# Reading an Antibody Interface on Ribosomal Protein L18

The target is 50S ribosomal protein L18 from Flavobacteriales, possibly one domain of it: MKGNNRNIRNMNIPRLSVFRSNKEIYVQIIDDINQITLISYSSIIEKKKNNKKMTKSEMSNIVGKKIAEKMLKLKIKKIFVDIKKYRYKGRIKILIEAIRKNGIKI

The first template, an antibody Fv numbered straight along each chain, VH then VL: VH: QVQLPESGPRLVKPSETLSLTCSVSGESIDSAIYLWTWIRQHPGKGLEWIGNIYADGRANYSPSLKTRLTISIDTSKNQFYLRLNSATAADTAVYYCARYSFEPDDSGSLVRADAVWGQGTTVTVSS VL: DIVMTQSPLSLPVTPGEPASISCRSSQSVLDYEGYNQLDWYLQKPGQSPQLLIYLASKRASGVPDRFSGSGSGTYFTLKISRVEAEDVGVYYCMQSFKRPPTFGQGTKVEIK

Predicted complex (target, then binder):
Amino acid sequence: MKGNNRNIRNMNIPRLSVFRSNKEIYVQIIDDINQITLISYSSIIEKKKNNKKMTKSEMSNIVGKKIAEKMLKLKIKKIFVDIKKYRYKGRIKILIEAIRKNGIKI
Amino acid sequence: QVQLPESGPRLVKPSETLSLTCSVSGESIDSAIYLWTWIRQHPGKGLEWIGNIYADGRANYSPSLKTRLTISIDTSKNQFYLRLNSATAADTAVYYCARYSFEPDDSGSLVRADAVWGQGTTVTVSS
Amino acid sequence: DIVMTQSPLSLPVTPGEPASISCRSSQSVLDYEGYNQLDWYLQKPGQSPQLLIYLASKRASGVPDRFSGSGSGTYFTLKISRVEAEDVGVYYCMQSFKRPPTFGQGTKVEIK
């Protein structure tokens, strides 16, 4: 169950898991030791709440801000970023930079 | 109306690979809010989660099966798959595919909501 | 793994009367956002399991209001206010807080 620490990471630091499609981006903060999802945030809610059109970049920035706020409420100040097959550019970069800008050590 | 028929060989010999396909109809499999899941039910026993996969290919596996298990997805065919190597008699079960959905709550969290299961397919592992 | 224990395992019922099934988890299934990650399923004879209750207390679409769920943390209850003949089958609880998700052993409900 706890056998994936061979990737040379501190398993005590929660993991950011990012899911991106052409339409949506959402994130989960995962505790790999206990195998639970701590918190999540989805761009879907921003579409429901927003009366004005938003770019995918603006949406990625807001998702990053919101998940960072949720992390801080749980006193999570540091995370490991798991972007797997995604490259660190575009919407992924905007998301991660927003998380960092809003007080999370990456 | 979404449907999730399971298909594949119904008899598997010991040591061979158990392979199943879930063919999703009535909706696109390519969704950020769906978690495509395999569950099995052993004869006269309860239910066991096998694993799941997101549309982007990210999979999670039951620890007890992880070393023999591969779950994959092909969004162009609207299908996802179960591959269980080195089958034994203990793998005899009814295999279900399922779609678990998530919806955002007022705080933006994705919260598990609906679940739709296929009809199930019986796989027997026997000589 | 979180062990889910149901009681009773067999429940004969008389139509029109209430029924109650309990489910206990070896660890809390209350997540950090305040949701109890606990589902109830009914598997009618010859059918696949179908979702009845999710998040401990929310009825799934199309489920009659005679079904209700309650509880928090480690102890949960499914109640049927007035059992009908179509309610026979095996009821399962399932937790999805900690991976792997795990099911209770089932409660067989039958008329008599």

Every structure and every verdict below is a computed estimate of interface quality, and no experiment stands behind any of them.

## CDR-H2 and the target's F19

What happens with Y to F at position 54 of VH, in CDR-H2, which keeps the aromatic ring but removes its hydroxyl?

Prediction: the variant is computed to be far less favorable, so the template stays. In the template, VH Y54 packs against target F19. The model offers no trustworthy placement for F54, so its new contacts cannot be read. Phenylalanine could still pack on F19 in principle, and the listed contacts do not explain so large a drop.

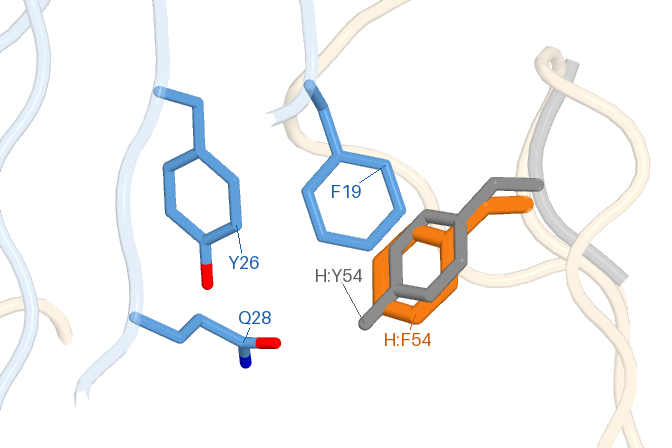
Y to F at position 54 of VH, with the old side chain in gray, the new one in orange and target residues F19, Y26 and Q28 in blue. Here and below, any dashes link polar atoms that lie close in one sampled model; some don't hold up in repeat predictions, and the text doesn't count them.

What if the same Y to F at position 54 of VH is joined by F to V at position 97 of VL, in CDR-L3?

Prediction: this pair strongly underperforms the template in silico and is set aside. VH Y54 starts on target F19, and VL F97 starts on target I36. Neither replacement has a pose worth interpreting. Valine offers less surface than phenylalanine, which may weaken the I36 contact, but the pair cannot show how much each substitution costs.

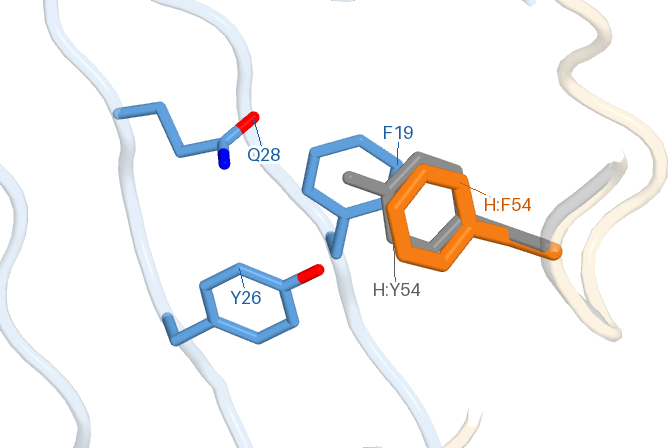
Y to F at position 54 of VH, laid onto the earlier design's pose, near target F19, Y26 and Q28.

## CDR-H3 and CDR-L3 along the strand and helix

How does S to H at position 109 of VH, in CDR-H3, fare when a small hydroxyl side chain becomes a larger ring?

Prediction: the variant is much less likely to bind, by the model, and the template is unchanged. VH S109 hydrogen-bonds to target K70. Where H109 would sit is too uncertain to say what replaces that bond. One inference is that histidine's bulk suits this spot poorly, since serine is much smaller.

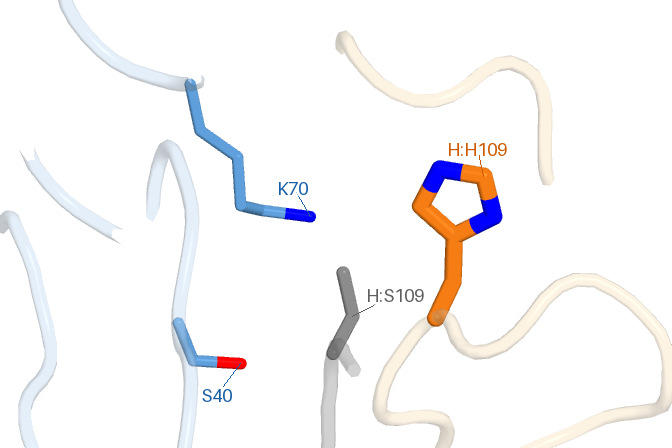
S to H at position 109 of VH, with target residues S40 and K70.

Can V replace F at position 97 of VL, in CDR-L3, with no other change?

Prediction: it is computed to be far less favorable than the template, which carries on as before. VL F97 packs on target I36, a greasy side chain on a strand. V97 has no reliably modelled position. The likely reason is size: valine is still nonpolar, but it lacks the broad aromatic face that covers I36.

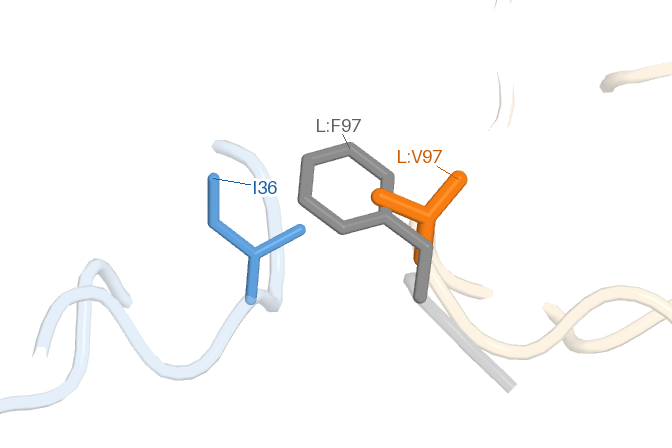
F to V at position 97 of VL, with target residue I36.

What does S to P at position 109 of VH do, putting a rigid ring into CDR-H3?

Prediction: the variant falls far behind the template in silico and is not kept. The starting contact is again the hydrogen bond from VH S109 to target K70. The modelled placement of P109 is too doubtful to interpret. Proline's side chain cannot hydrogen-bond, so losing the link to K70 is a plausible part of the cost.

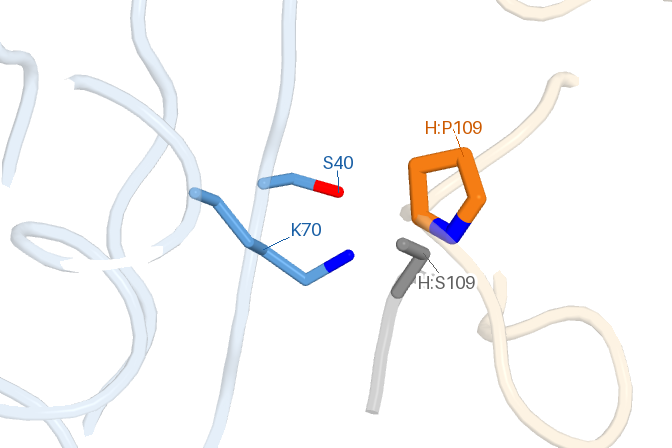
S to P at position 109 of VH, with target residues S40 and K70.

What if G to P at position 108 of VH, in CDR-H3, is combined with R to L at position 99 of VL, in CDR-L3?

Prediction: the model rates this pair much less likely to bind, and the template holds. VH G108 shares a backbone-to-backbone hydrogen bond with target S42. VL R99 makes the same kind of bond with target Q35 and also packs on it. The new poses are not dependable at either site. Proline may strain the loop, because it is far less flexible than glycine, but the two effects cannot be separated.

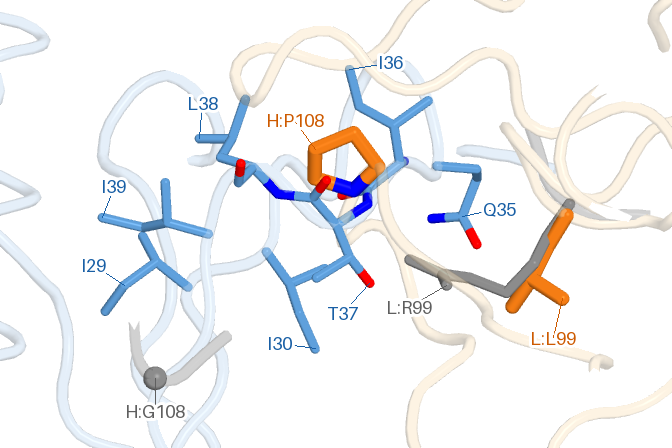
G to P at position 108 of VH and R to L at position 99 of VL, laid onto the earlier design's pose, near target Q35, I36 and T37.

Is Q acceptable in place of P at position 104 of VH, in CDR-H3?

Prediction: no; the variant is computed to be far less favorable, and the template remains. VH P104 packs on target I44 and I45, two nonpolar helix residues. The model cannot place Q104 with any assurance. Glutamine is polar, so it is probably a poorer partner for this pair of isoleucines.

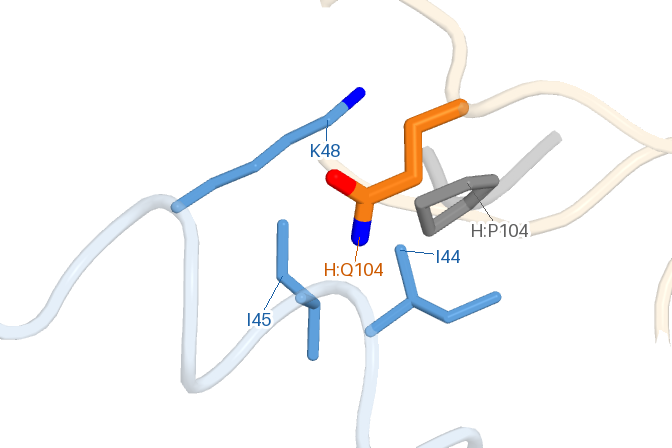
P to Q at position 104 of VH, laid onto the earlier design's pose, with target residues I44, I45 and K48.

How about T in place of F at position 97 of VL, in CDR-L3?

Prediction: the variant underperforms in silico by a wide margin, and F97 is retained. That phenylalanine packs on target I36, while the pose of T97 is too unsure to show a substitute contact. Threonine is smaller and more polar than phenylalanine, and it has no ring, so it probably covers I36 less well.

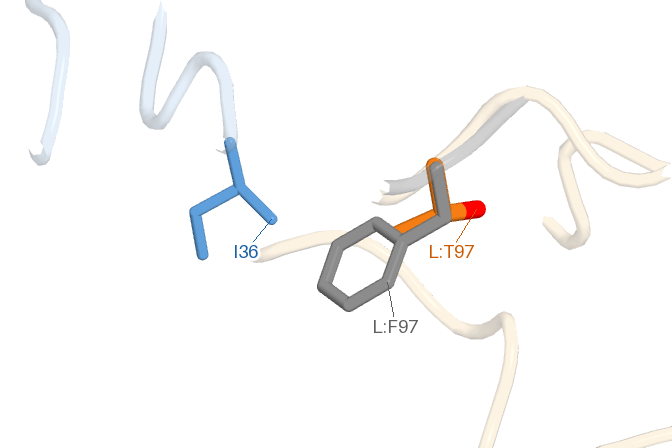
F to T at position 97 of VL, laid onto the earlier design's pose, with target residue I36.

What if G to L at position 108 of VH is paired with R to S at position 99 of VL?

Prediction: this variant is much less likely to bind, by the model, and the template is not replaced. The contacts at stake are the backbone bond between VH G108 and target S42, and VL R99's backbone bond and packing at target Q35. Neither new residue settles into a believable pose. Serine is much shorter than arginine, which may reduce packing on Q35, but the share owed to each substitution is unknown.

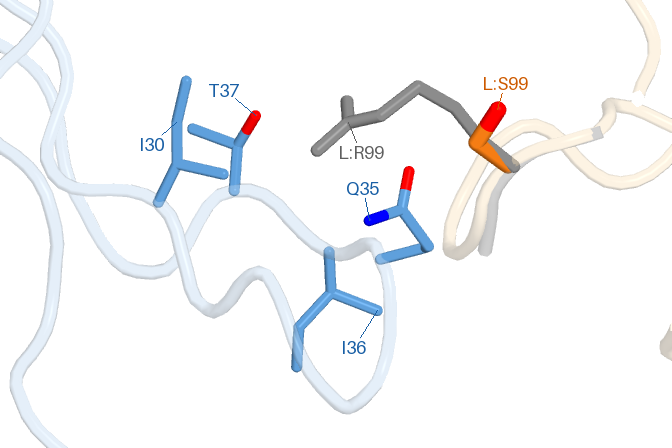
R to S at position 99 of VL, laid onto the earlier design's pose, near target Q35, I36 and T37.

## CDR-H1 and the target's Y26

What does A to G at position 32 of VH, in CDR-H1, change when a single methyl group is removed?

Prediction: the variant outperforms the template in silico and becomes the new template. VH A32 packs on target Y26, whereas G32 has no lasting contact with the target. Its neighbor, VH I33, now packs on Y26 instead. A fair inference is that the smaller glycine lets the larger nonpolar isoleucine take over this aromatic contact.

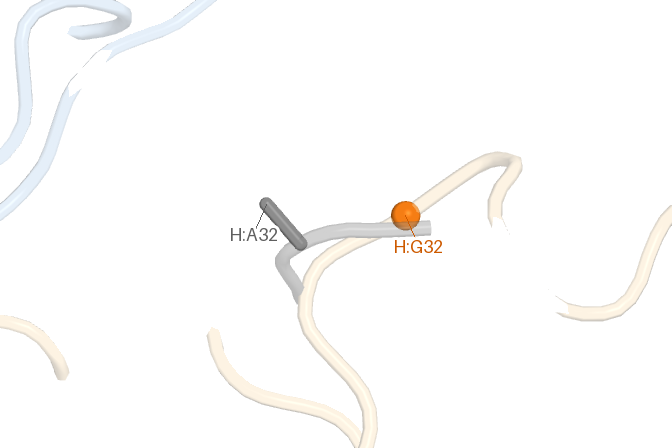
A to G at position 32 of VH, with the old binder laid onto the new pose and no target residue close enough to be drawn.

## CDR-H2 with CDR-H3, beside the lysines

Starting from the G32 template, what do Y to F at position 54 and G to D at position 108, both in VH, do together?

Prediction: the pair is computed to be more favorable, and both substitutions are carried forward. In this template, VH Y54 packs on target F19 and hydrogen-bonds to target Q28. F54 gives up that bond and packs on both F19 and Y26. At position 108, the backbone bond to target S42 gives way to packing on Y41, salt bridges with K49 and K66, and a backbone hydrogen bond to K70.

There are costs elsewhere. VH S109 loses its bond to K70, and VH R58 loses its bonds to S17 and to the backbone of V18 while moving near the like-charged R15. VH I33 gains packing on F19 and E24. Aspartate's negative charge among lysines is a likely help, though the pair does not isolate it.

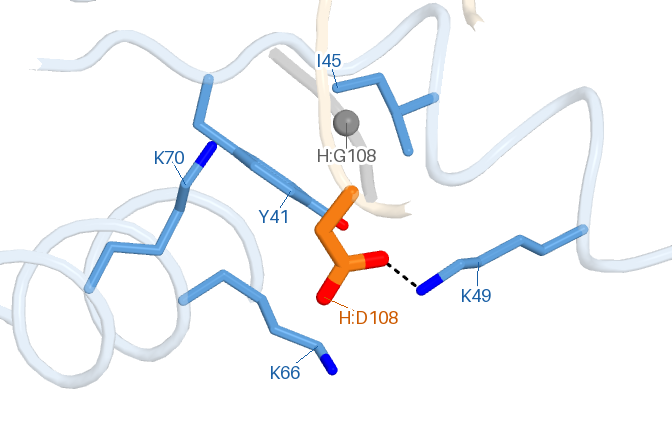
G to D at position 108 of VH, with target residues Y41, K49, K66 and K70.

## CDR-L1 and the greasy strand

Can Y at position 32 of VL, in CDR-L1, be cut back to A?

Prediction: the variant is less likely to bind, by the model, and the template with F54 and D108 stays. VL Y32 packs on target I36, L38 and L74; A32 reaches only L74. VH R58 recovers its hydrogen bonds to S17 and the backbone of V18, but this does not rescue the prediction. The probable reason is the loss of a large aromatic side chain over nonpolar residues.

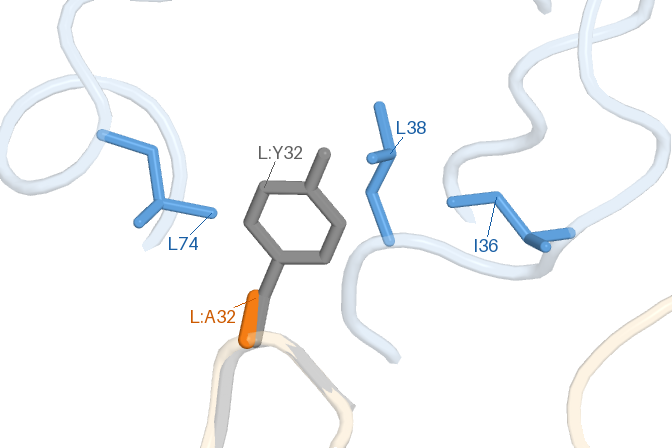
Y to A at position 32 of VL, with target residues I36, L38 and L74.

## CDR-H3 again, between helix and strand

What follows from D to M at position 108 and L to W at position 110, both in VH?

Prediction: this pair is computed to be far less favorable, and the template is kept. D108's salt bridges with target K49 and K66 disappear, and M108 only grazes Y41, I45 and K49. L110 packs on Y26, S42 and I45, while W110 keeps just a faint contact with Y26. VH F54 also comes away from Y26, and VH R58 trades its salt bridge with D82 for contacts with S17, V18 and F19. Methionine has no charge to offer the lysines, a plausible part of the loss, but tryptophan's share remains unclear.

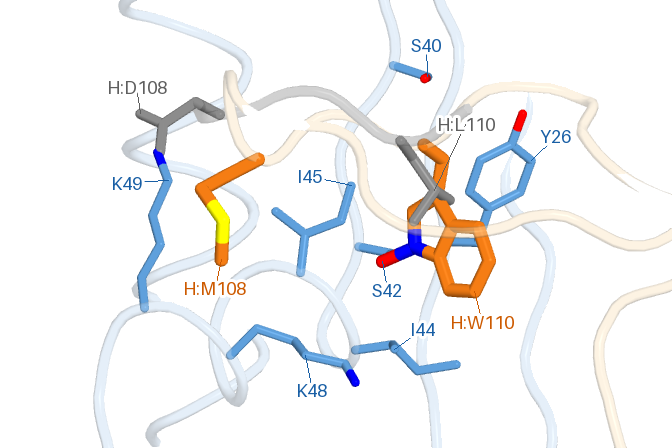
D to M at position 108 and L to W at position 110 of VH, with target residues Y26, S42, I45 and K49.

## CDR-H2 and CDR-L1 at the edges

What if R to I at position 58 of VH is combined with Y to H at position 32 of VL?

Prediction: the variant is computed to be about as favorable as the template, which is therefore retained. VH R58 has a salt bridge and a hydrogen bond to the backbone of target D82, but it also sits near R15. I58 packs on K84 instead. VL H32 still packs on L38 and L74 but loses I36. Isoleucine removes both the attraction to D82 and the repulsion from R15, which may roughly cancel; the pair cannot confirm it.

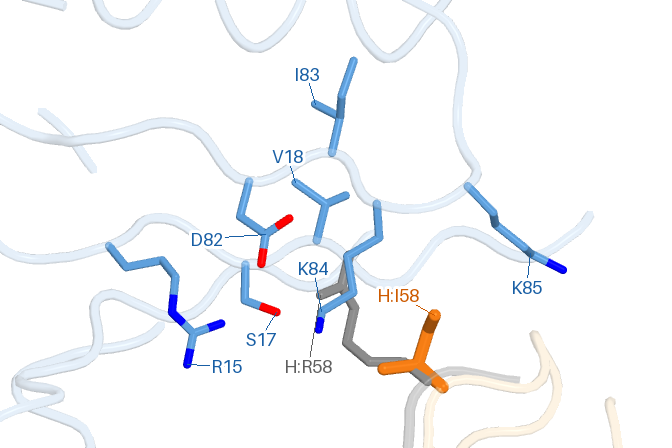
R to I at position 58 of VH, with target residues R15, D82 and K84.

## The template that remains

The overall best in silico is the template carrying G32, F54 and D108 in VH, with VL unchanged. It is computed to be far more favorable than the starting design. Its sequence, VH then VL: VH: QVQLPESGPRLVKPSETLSLTCSVSGESIDSGIYLWTWIRQHPGKGLEWIGNIFADGRANYSPSLKTRLTISIDTSKNQFYLRLNSATAADTAVYYCARYSFEPDDSDSLVRADAVWGQGTTVTVSS VL: DIVMTQSPLSLPVTPGEPASISCRSSQSVLDYEGYNQLDWYLQKPGQSPQLLIYLASKRASGVPDRFSGSGSGTYFTLKISRVEAEDVGVYYCMQSFKRPPTFGQGTKVEIK

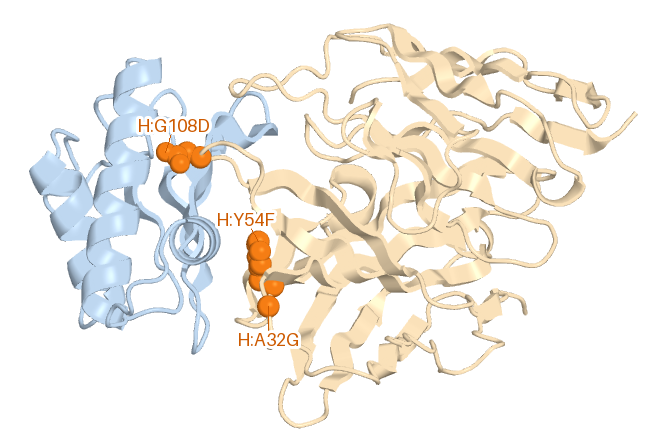
The whole final complex, with the target in pale blue, the binder in pale orange and the side chains that differ from the start as orange spheres.

## What this target wants from a binder

The predictions favor nonpolar and aromatic side chains over the target's greasy strand. At VL 97, keep phenylalanine on I36: both valine and threonine fare far worse. At VL 32, a large ring is preferable to alanine; histidine appears only in a paired variant that comes out level.

Around Y26 and F19, the modelled interface uses VH I33 and F54, with glycine at VH 32. The advice on position 54 depends on context: phenylalanine does poorly in the original template, yet belongs to a favorable pair once G32 is present.

Near K49, K66 and K70, an acidic side chain at VH 108 looks best. Proline, leucine and methionine there all appear in unfavorable variants, but always with a second substitution. At VH 109, keep the small serine and avoid histidine or proline, even though its bond to K70 is absent from the final model. At VH 104, nonpolar proline suits I44 and I45 better than glutamine does.

Some positions stay open. VH L110 and VL R99 have good modelled contacts, but their replacements were tested only in pairs. VH R58 may be adjustable, since isoleucine belongs to a pair that breaks even.